Q: The target is a GntR C-terminal domain-containing protein from Lentisphaerota.

Target sequence: MNLMETEMVVREYIASQDADSSQYVSERDIAERFKMNRSNSRKLLMKLEGEGLLECLPQRGYRRVDYSNTTNRTFFTVRSSIESEAARLAAERAGREDILRLMLILDDADAVLKQGELKKFPRLDGDFHRALVNASHDNMLKKLFSFIYIPTFCKSVVVEYAFGAHEAHRKIFEAVRSHDSEEAMRMVHAHIGGMITLESKIEVEQ

Starting minibinder: SYEEEIEKAFEILARVFKFMAESVKNSPNREEDFSPALEFLIFFAKKHGGFNDKQLERIERIGWKVYDDIMEEKEEEQ

Predicted starting complex, target first:
Amino acid sequence: MNLMETEMVVREYIASQDADSSQYVSERDIAERFKMNRSNSRKLLMKLEGEGLLECLPQRGYRRVDYSNTTNRTFFTVRSSIESEAARLAAERAGREDILRLMLILDDADAVLKQGELKKFPRLDGDFHRALVNASHDNMLKKLFSFIYIPTFCKSVVVEYAFGAHEAHRKIFEAVRSHDSEEAMRMVHAHIGGMITLESKIEVEQ
Amino acid sequence: SYEEEIEKAFEILARVFKFMAESVKNSPNREEDFSPALEFLIFFAKKHGGFNDKQLERIERIGWKVYDDIMEEKEEEQ
């Protein structure tokens, strides 16, 4: 298993843990569980900590960051604000490489959905939002995004979320490619707002 | 320079705060919706933005100033 495949498996392992669980993992635990050397395990855990997925507690190790005390409204208000500003800037600043990256992600997501491989969509969703924020070419927005997005990446989405999210991503991409800053902002805001509404419906029905 | 990077960061945050204020301006509890979001962003700015306490206090002041301006602007449009 190469390093990229190992990182994916580790991310899924960590994402599957209960956020209020008292389970901590060490560099050694990850290295042994996923058959990696300890230096690579350390680098990966530090990367995941920097991305906001993990927190390091001295003498205890790493655990998944617990965002359960942040309300869904607060959380998505913040996310919408960061990503809407990023979309505005991306419409002004995206170069050829940014546009190609977004197109490739959208093509992969289209294929994944048509083939019924829905378990792969959450990663492509994260890839799209990260690539959009990167296309803003603003270091503050990139840093804020890496801490606000990761918690929502770990949530499961229903099939309706995946197809609707993909269509929303296409509309955002078209606005960015057309240099329409206001439309890009509006499309992101509508997309994030729609996710809040769907999350509320799921919580009520369960 | 460091000072130029800090001012650029304040400008970006001010635009993010503008979106936050716009997103809650029609809420019957708009201040109660805005305040926790601002606190959340200040938490992340402190952890990863490299801002000292004086700069974080300025960020909070910018957040509330933007909020006040948006709410005043809404009232003038009515």

A: All structures here are computer models, and all effects on binding are predicted from them, not measured.

Q: The binder's Ile12, in helix 1, rests against the target's Asp138, Met140 and Leu141. Say what Ile12Glu does to the interaction.

A: It is predicted to loosen it greatly, leaving no reliable pose. A carboxylate probably fits poorly beside two hydrophobic side chains and an acid. The starting design remains the template.

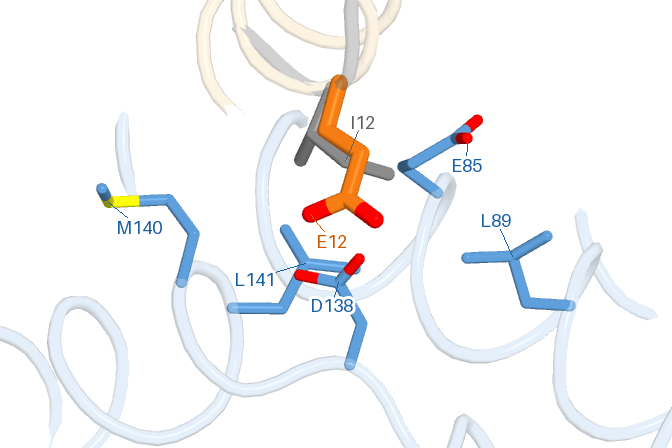
Ile12Glu overlaid on the template's pose near target Asp138, Met140 and Leu141, with the old side chain gray, the new orange and target residues blue. Here and below, any dashes link polar atoms that lie close in one sampled model; the text counts only contacts that most of the models share.

Q: Met20 lies against the target's Ser81 and hydrogen-bonds to it through the backbone, while Ala37, in helix 2, grazes target Thr74, Thr77 and Val78. Tell me plainly whether Met20Asp with Ala37Lys helps or harms binding.

A: It harms predicted binding badly, and the pair is dropped. No dependable pose emerges. Either new charge could be hard to accommodate against the target's helices.

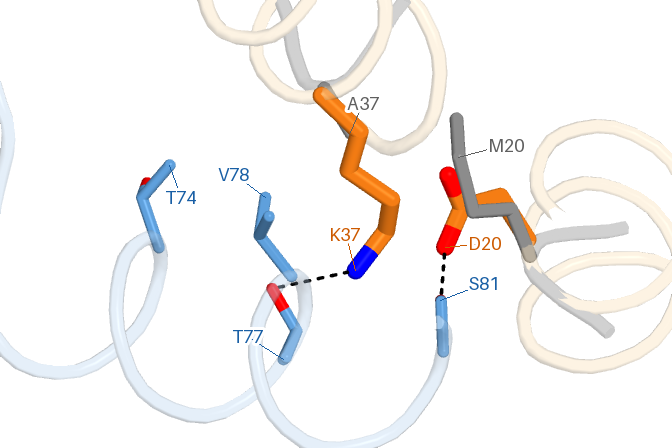
Met20Asp and Ala37Lys with target Thr74, Thr77, Val78 and Ser81.

Q: Phe19 meets the target's Ser81, Ser84 and Met185. Is Phe19Leu expected to enhance or reduce affinity?

A: It is expected to enhance it, and this design becomes the template. Leucine keeps those partners and adds target Glu85. A smaller hydrophobic group may settle more easily here than a rigid ring.

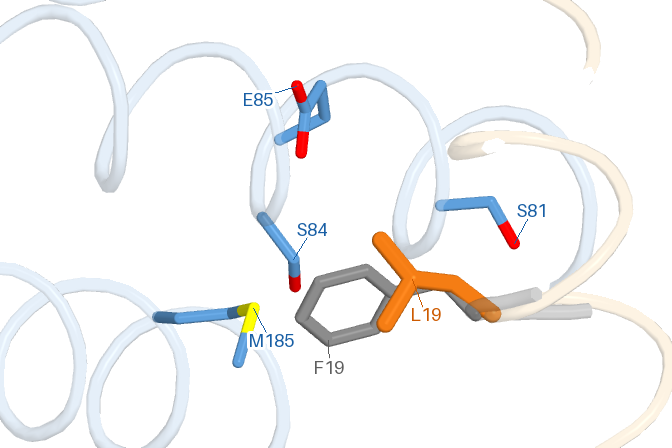
Phe19Leu with target Ser81, Ser84, Glu85 and Met185.

Q: Phe43 leans on the target's Phe147. What does Phe43Leu do to the interaction?

A: Nothing notable is predicted, so the template keeps phenylalanine. Leucine makes no consistent target contact, suggesting the ring's contribution is minor.

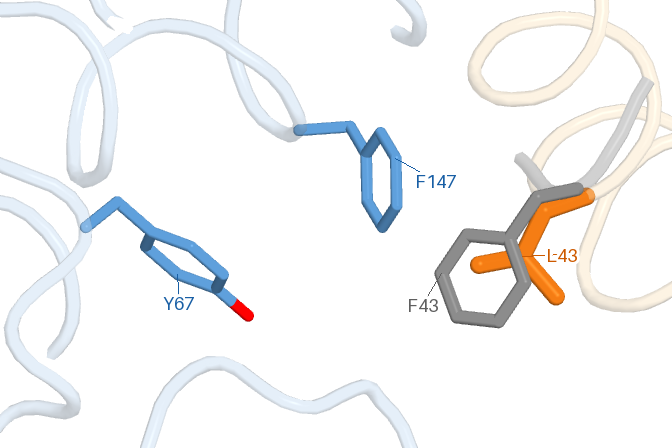
Phe43Leu with target Tyr67 and Phe147.

Q: Ala9 just brushes the target's Met140. Arg15 forms a salt bridge with target Glu85 and lies against the like-charged Arg88. Does Ala9Leu with Arg15Ala help or harm?

A: It harms predicted binding, and neither is kept. Leu9 sits against Met140 and Ala15 still touches Glu85, but the salt bridge is gone. That loss is a plausible cause, though the mutations are not separated.

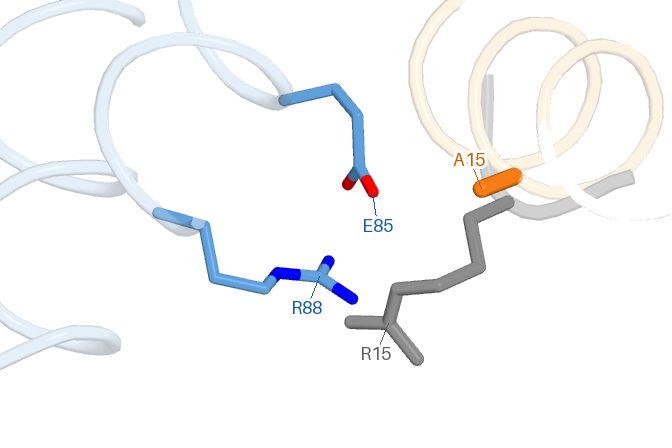
Arg15Ala with target Glu85 and Arg88.

Q: Phe40 nestles among the target's Thr70, Phe75, Val78, Phe147 and Ile148. Is Phe40His together with Arg15His, at the salt bridge, expected to enhance or reduce affinity?

A: It is expected to reduce it, so the template stays. His15 hydrogen-bonds to target Glu85 and Arg88, His40 touches only target Thr74, and the binder's Phe44 picks up target Ile148. Histidine is polar and mostly neutral, so it may poorly replace both a cation and a hydrophobic ring.

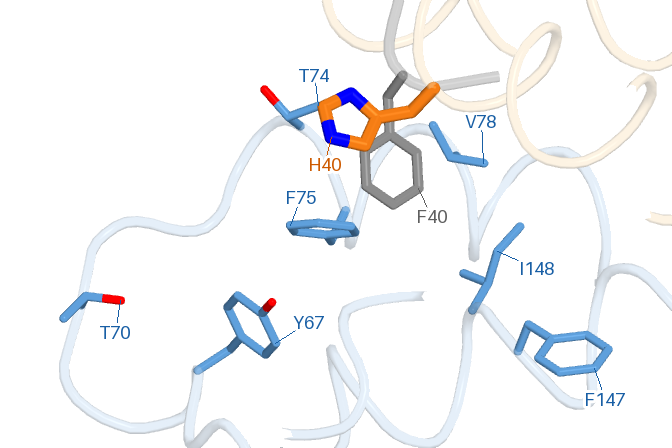
Phe40His with target Thr74, Phe75, Val78, Phe147 and Ile148.

Q: Val16 sits against the target's Ser81 and Ile82, and Ala37 still skims target Thr74, Thr77 and Val78. Say what Val16Phe with Ala37Ser does.

A: The modelled interaction loosens sharply, and both are discarded. There is no trustworthy pose. A ring crowding valine's space seems likelier to blame than the small serine, but neither is tested alone.

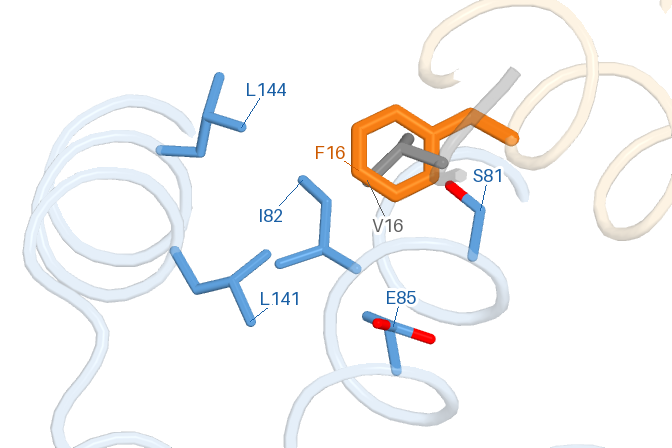
Val16Phe with target Ser81, Ile82 and Glu85.

Q: Phe44 contacts the target's Lys143, Leu144 and Phe147. Tell me whether Phe44Met helps or harms.

A: It helps predicted binding and joins the template. Methionine keeps Leu144 and Phe147 and trades Lys143 for target Ile148. Its flexible chain probably follows this hydrophobic surface more closely.

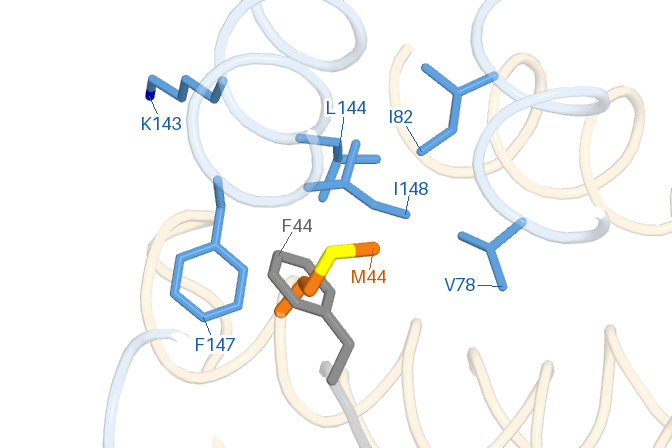
Phe44Met with target Lys143, Leu144, Phe147 and Ile148.

Q: Ala37 remains barely in reach of the target's Thr74, Thr77 and Val78, and Phe40 now rests on target Phe75 and Val78. Is Ala37Asp with Phe40Leu expected to be enhancing or reducing?

A: Expected to be enhancing, and both carry forward. Asp37 forms a salt bridge with target Arg73, hydrogen-bonds to Thr74 and touches Thr77. Leu40 keeps the ring's partners and adds Thr74, while the binder's Asp33 gains a backbone hydrogen bond to Arg73. Either charge pairing or a better hydrophobic fit could explain the gain.

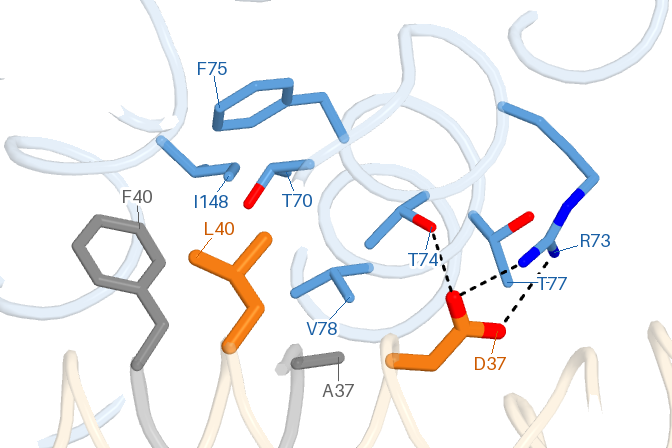
Phe40Leu and Ala37Asp with target Arg73, Thr74, Phe75, Thr77 and Val78.

Q: His48 hydrogen-bonds to the backbone of the target's Glu51 and touches target Lys143 and Phe147. What does His48Glu do?

A: The interaction is predicted to hold about steady, and histidine stays. Glutamate loses Glu51 but keeps Lys143 and Phe147, so the hydrogen bond appears dispensable.

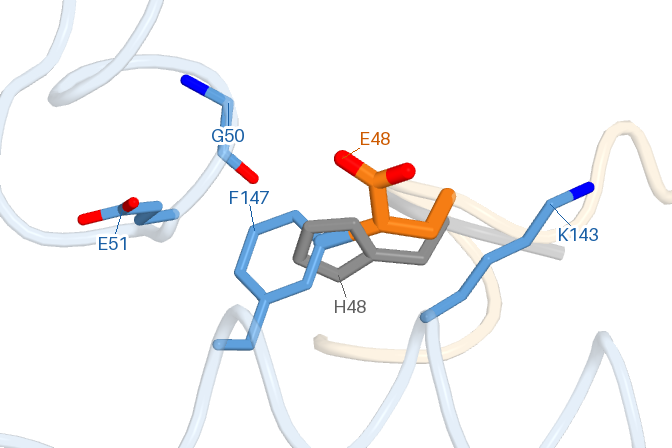
His48Glu with target Glu51, Lys143 and Phe147.

Q: Arg15 still pairs with the target's Glu85 beside Arg88, and Phe43 touches target Tyr67 and Phe147. Does Arg15Glu with Phe43Gln help or harm?

A: It harms predicted binding severely, with no credible pose, and is set aside. Repulsion between Glu15 and target Glu85 is a likely reason, since position 43 tolerates losing its ring. Glutamine could still contribute.

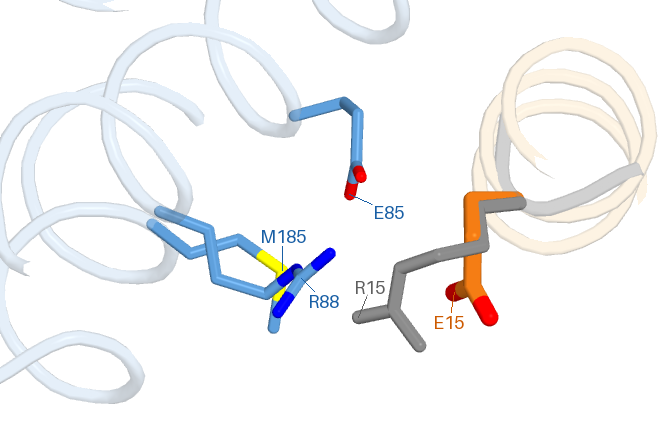
Arg15Glu overlaid on the template's pose near target Glu85 and Arg88.

Q: Leu40 lies on the target's Thr74, Phe75 and Val78. Is Leu40Pro expected to enhance or reduce affinity?

A: It is expected to reduce it greatly, so leucine stays. The binder has no reliable placement. Proline lacks the backbone NH a helix needs, and probably distorts helix 2 while giving up hydrophobic contact.

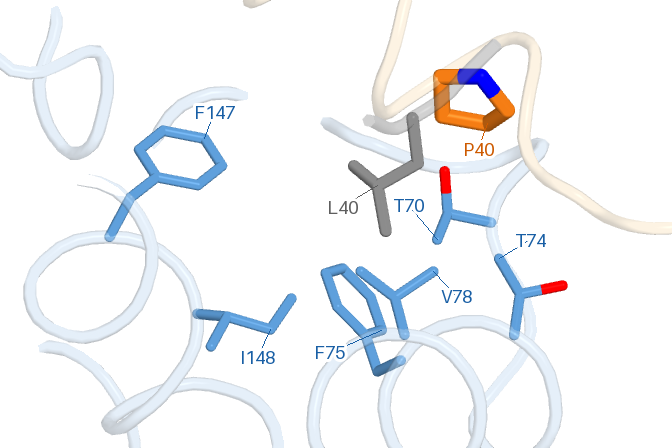
Leu40Pro overlaid on the template's pose near target Thr74, Phe75 and Val78.

Q: Ala9 and Gly49 each barely reach the target's Met140. Say what Ala9Gln with Gly49Val does.

A: It tightens the modelled interaction, and both enter the template. Gln9 rests on Met140, and Val49 on Met140 and target Leu144. The binder's Ile12 and Leu13 also gain Met140, Ile12 exchanges target Asp138 for Leu89, and Val16 loses target Ile82. Enclosing Met140 more fully may explain the gain, though neither mutation can be credited alone.

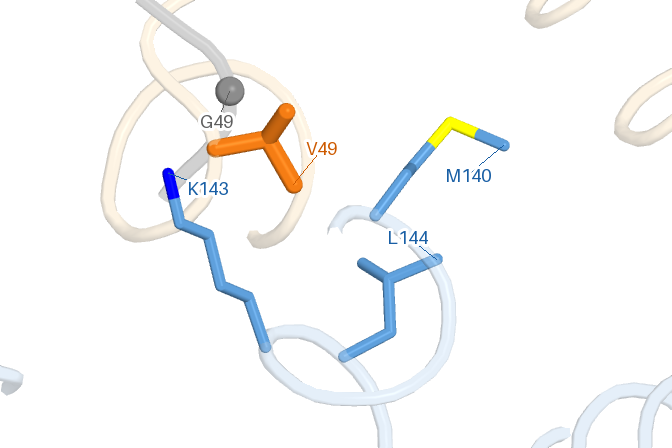
Gly49Val with target Met140, Lys143 and Leu144.

Q: Asp37 has its salt bridge to the target's Arg73, its hydrogen bond to Thr74 and its contact with Thr77. Does Asp37Ala help or harm?

A: Neither, really, in the prediction, and aspartate stays. Alanine only grazes target Thr74, Thr77 and Val78, and the binder's Asp33 stops resting on Arg73. Those polar bonds may barely repay the cost of displacing water. This points to Phe40Leu as the likelier source of the pair's earlier gain.

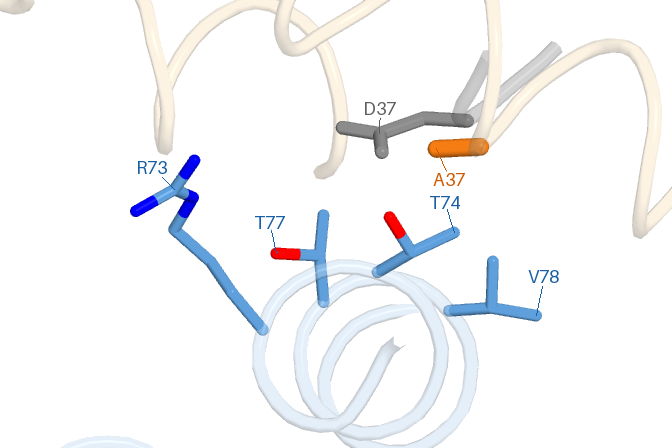
Asp37Ala with target Arg73, Thr74, Thr77 and Val78.

Q: Ile12 now sits among the target's Leu89, Met140 and Leu141, and Leu40 on target Thr74, Phe75 and Val78. Is Ile12Trp with Leu40Val expected to be enhancing or reducing?

A: Expected to be strongly reducing, so neither is adopted. No convincing pose is found. Tryptophan may be too bulky, and valine may be too short or less suited to a helix; either could be responsible.

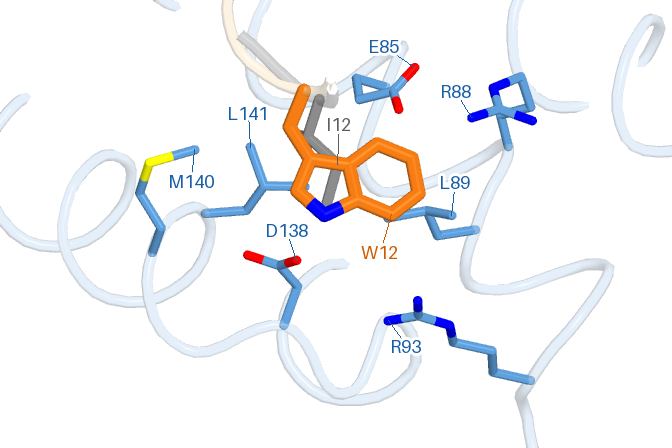
Ile12Trp with target Leu89, Met140 and Leu141.

Q: Lys47 touches the target's Glu51. What does Lys47Gln do to the interaction?

A: Nothing notable is predicted, and lysine stays. Glutamine has no lasting target contact, which suggests this position adds little.

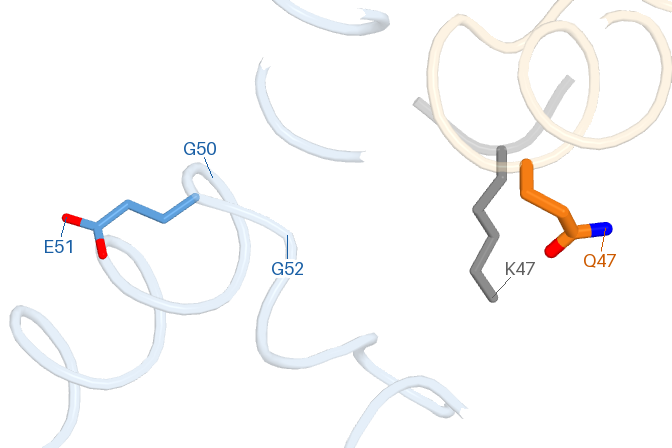
Lys47Gln with target Gly50, Glu51 and Gly52.

Q: Which design is best overall?

A: The template carrying Ala9Gln, Phe19Leu, Ala37Asp, Phe40Leu, Phe44Met and Gly49Val. It is predicted to bind far better than the start, with a confidently modelled interface.

Its sequence: SYEEEIEKQFEILARVFKLMAESVKNSPNREEDFSPDLELLIFMAKKHVGFNDKQLERIERIGWKVYDDIMEEKEEEQ

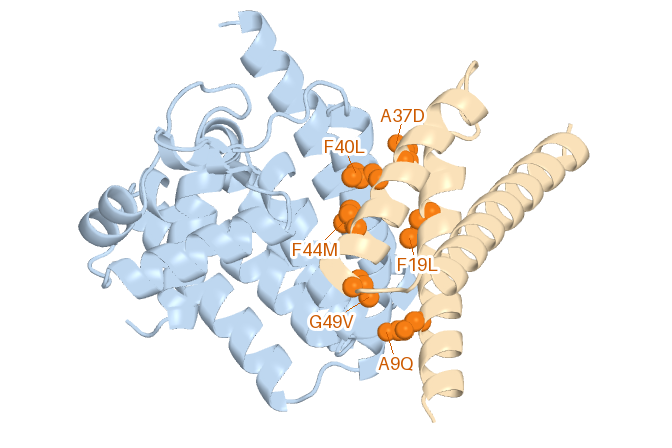
The final complex, with the target pale blue, the binder pale orange and side chains that differ from the start as orange spheres.

Q: What does this target want from a binder?

A: The predictions favor two helices presenting medium-sized, nonaromatic hydrophobic side chains. On helix 1, Ile12 meets the target's Leu89, Met140 and Leu141, while Val16, Leu19 and Met20 gather around target Ser81. On helix 2, Leu40 covers target Phe75 and Val78, and Met44 covers target Leu144, Phe147 and Ile148. Gln9 and Val49 are favored as a pair around target Met140.

Arginine looks preferable at binder position 15, beside target Glu85. Every design replacing it fares worse, though each has a second mutation and the final model shows contact without the salt bridge. Binder positions 37, 43, 47 and 48 each tolerate a substitution that sheds contacts.

The predictions argue against an acid at binder position 12 and proline at 40. Less certainly, because these come from paired mutations, they disfavor large rings at 12 and 16, acids at 15 and 20, lysine at 37, and histidine or valine at 40.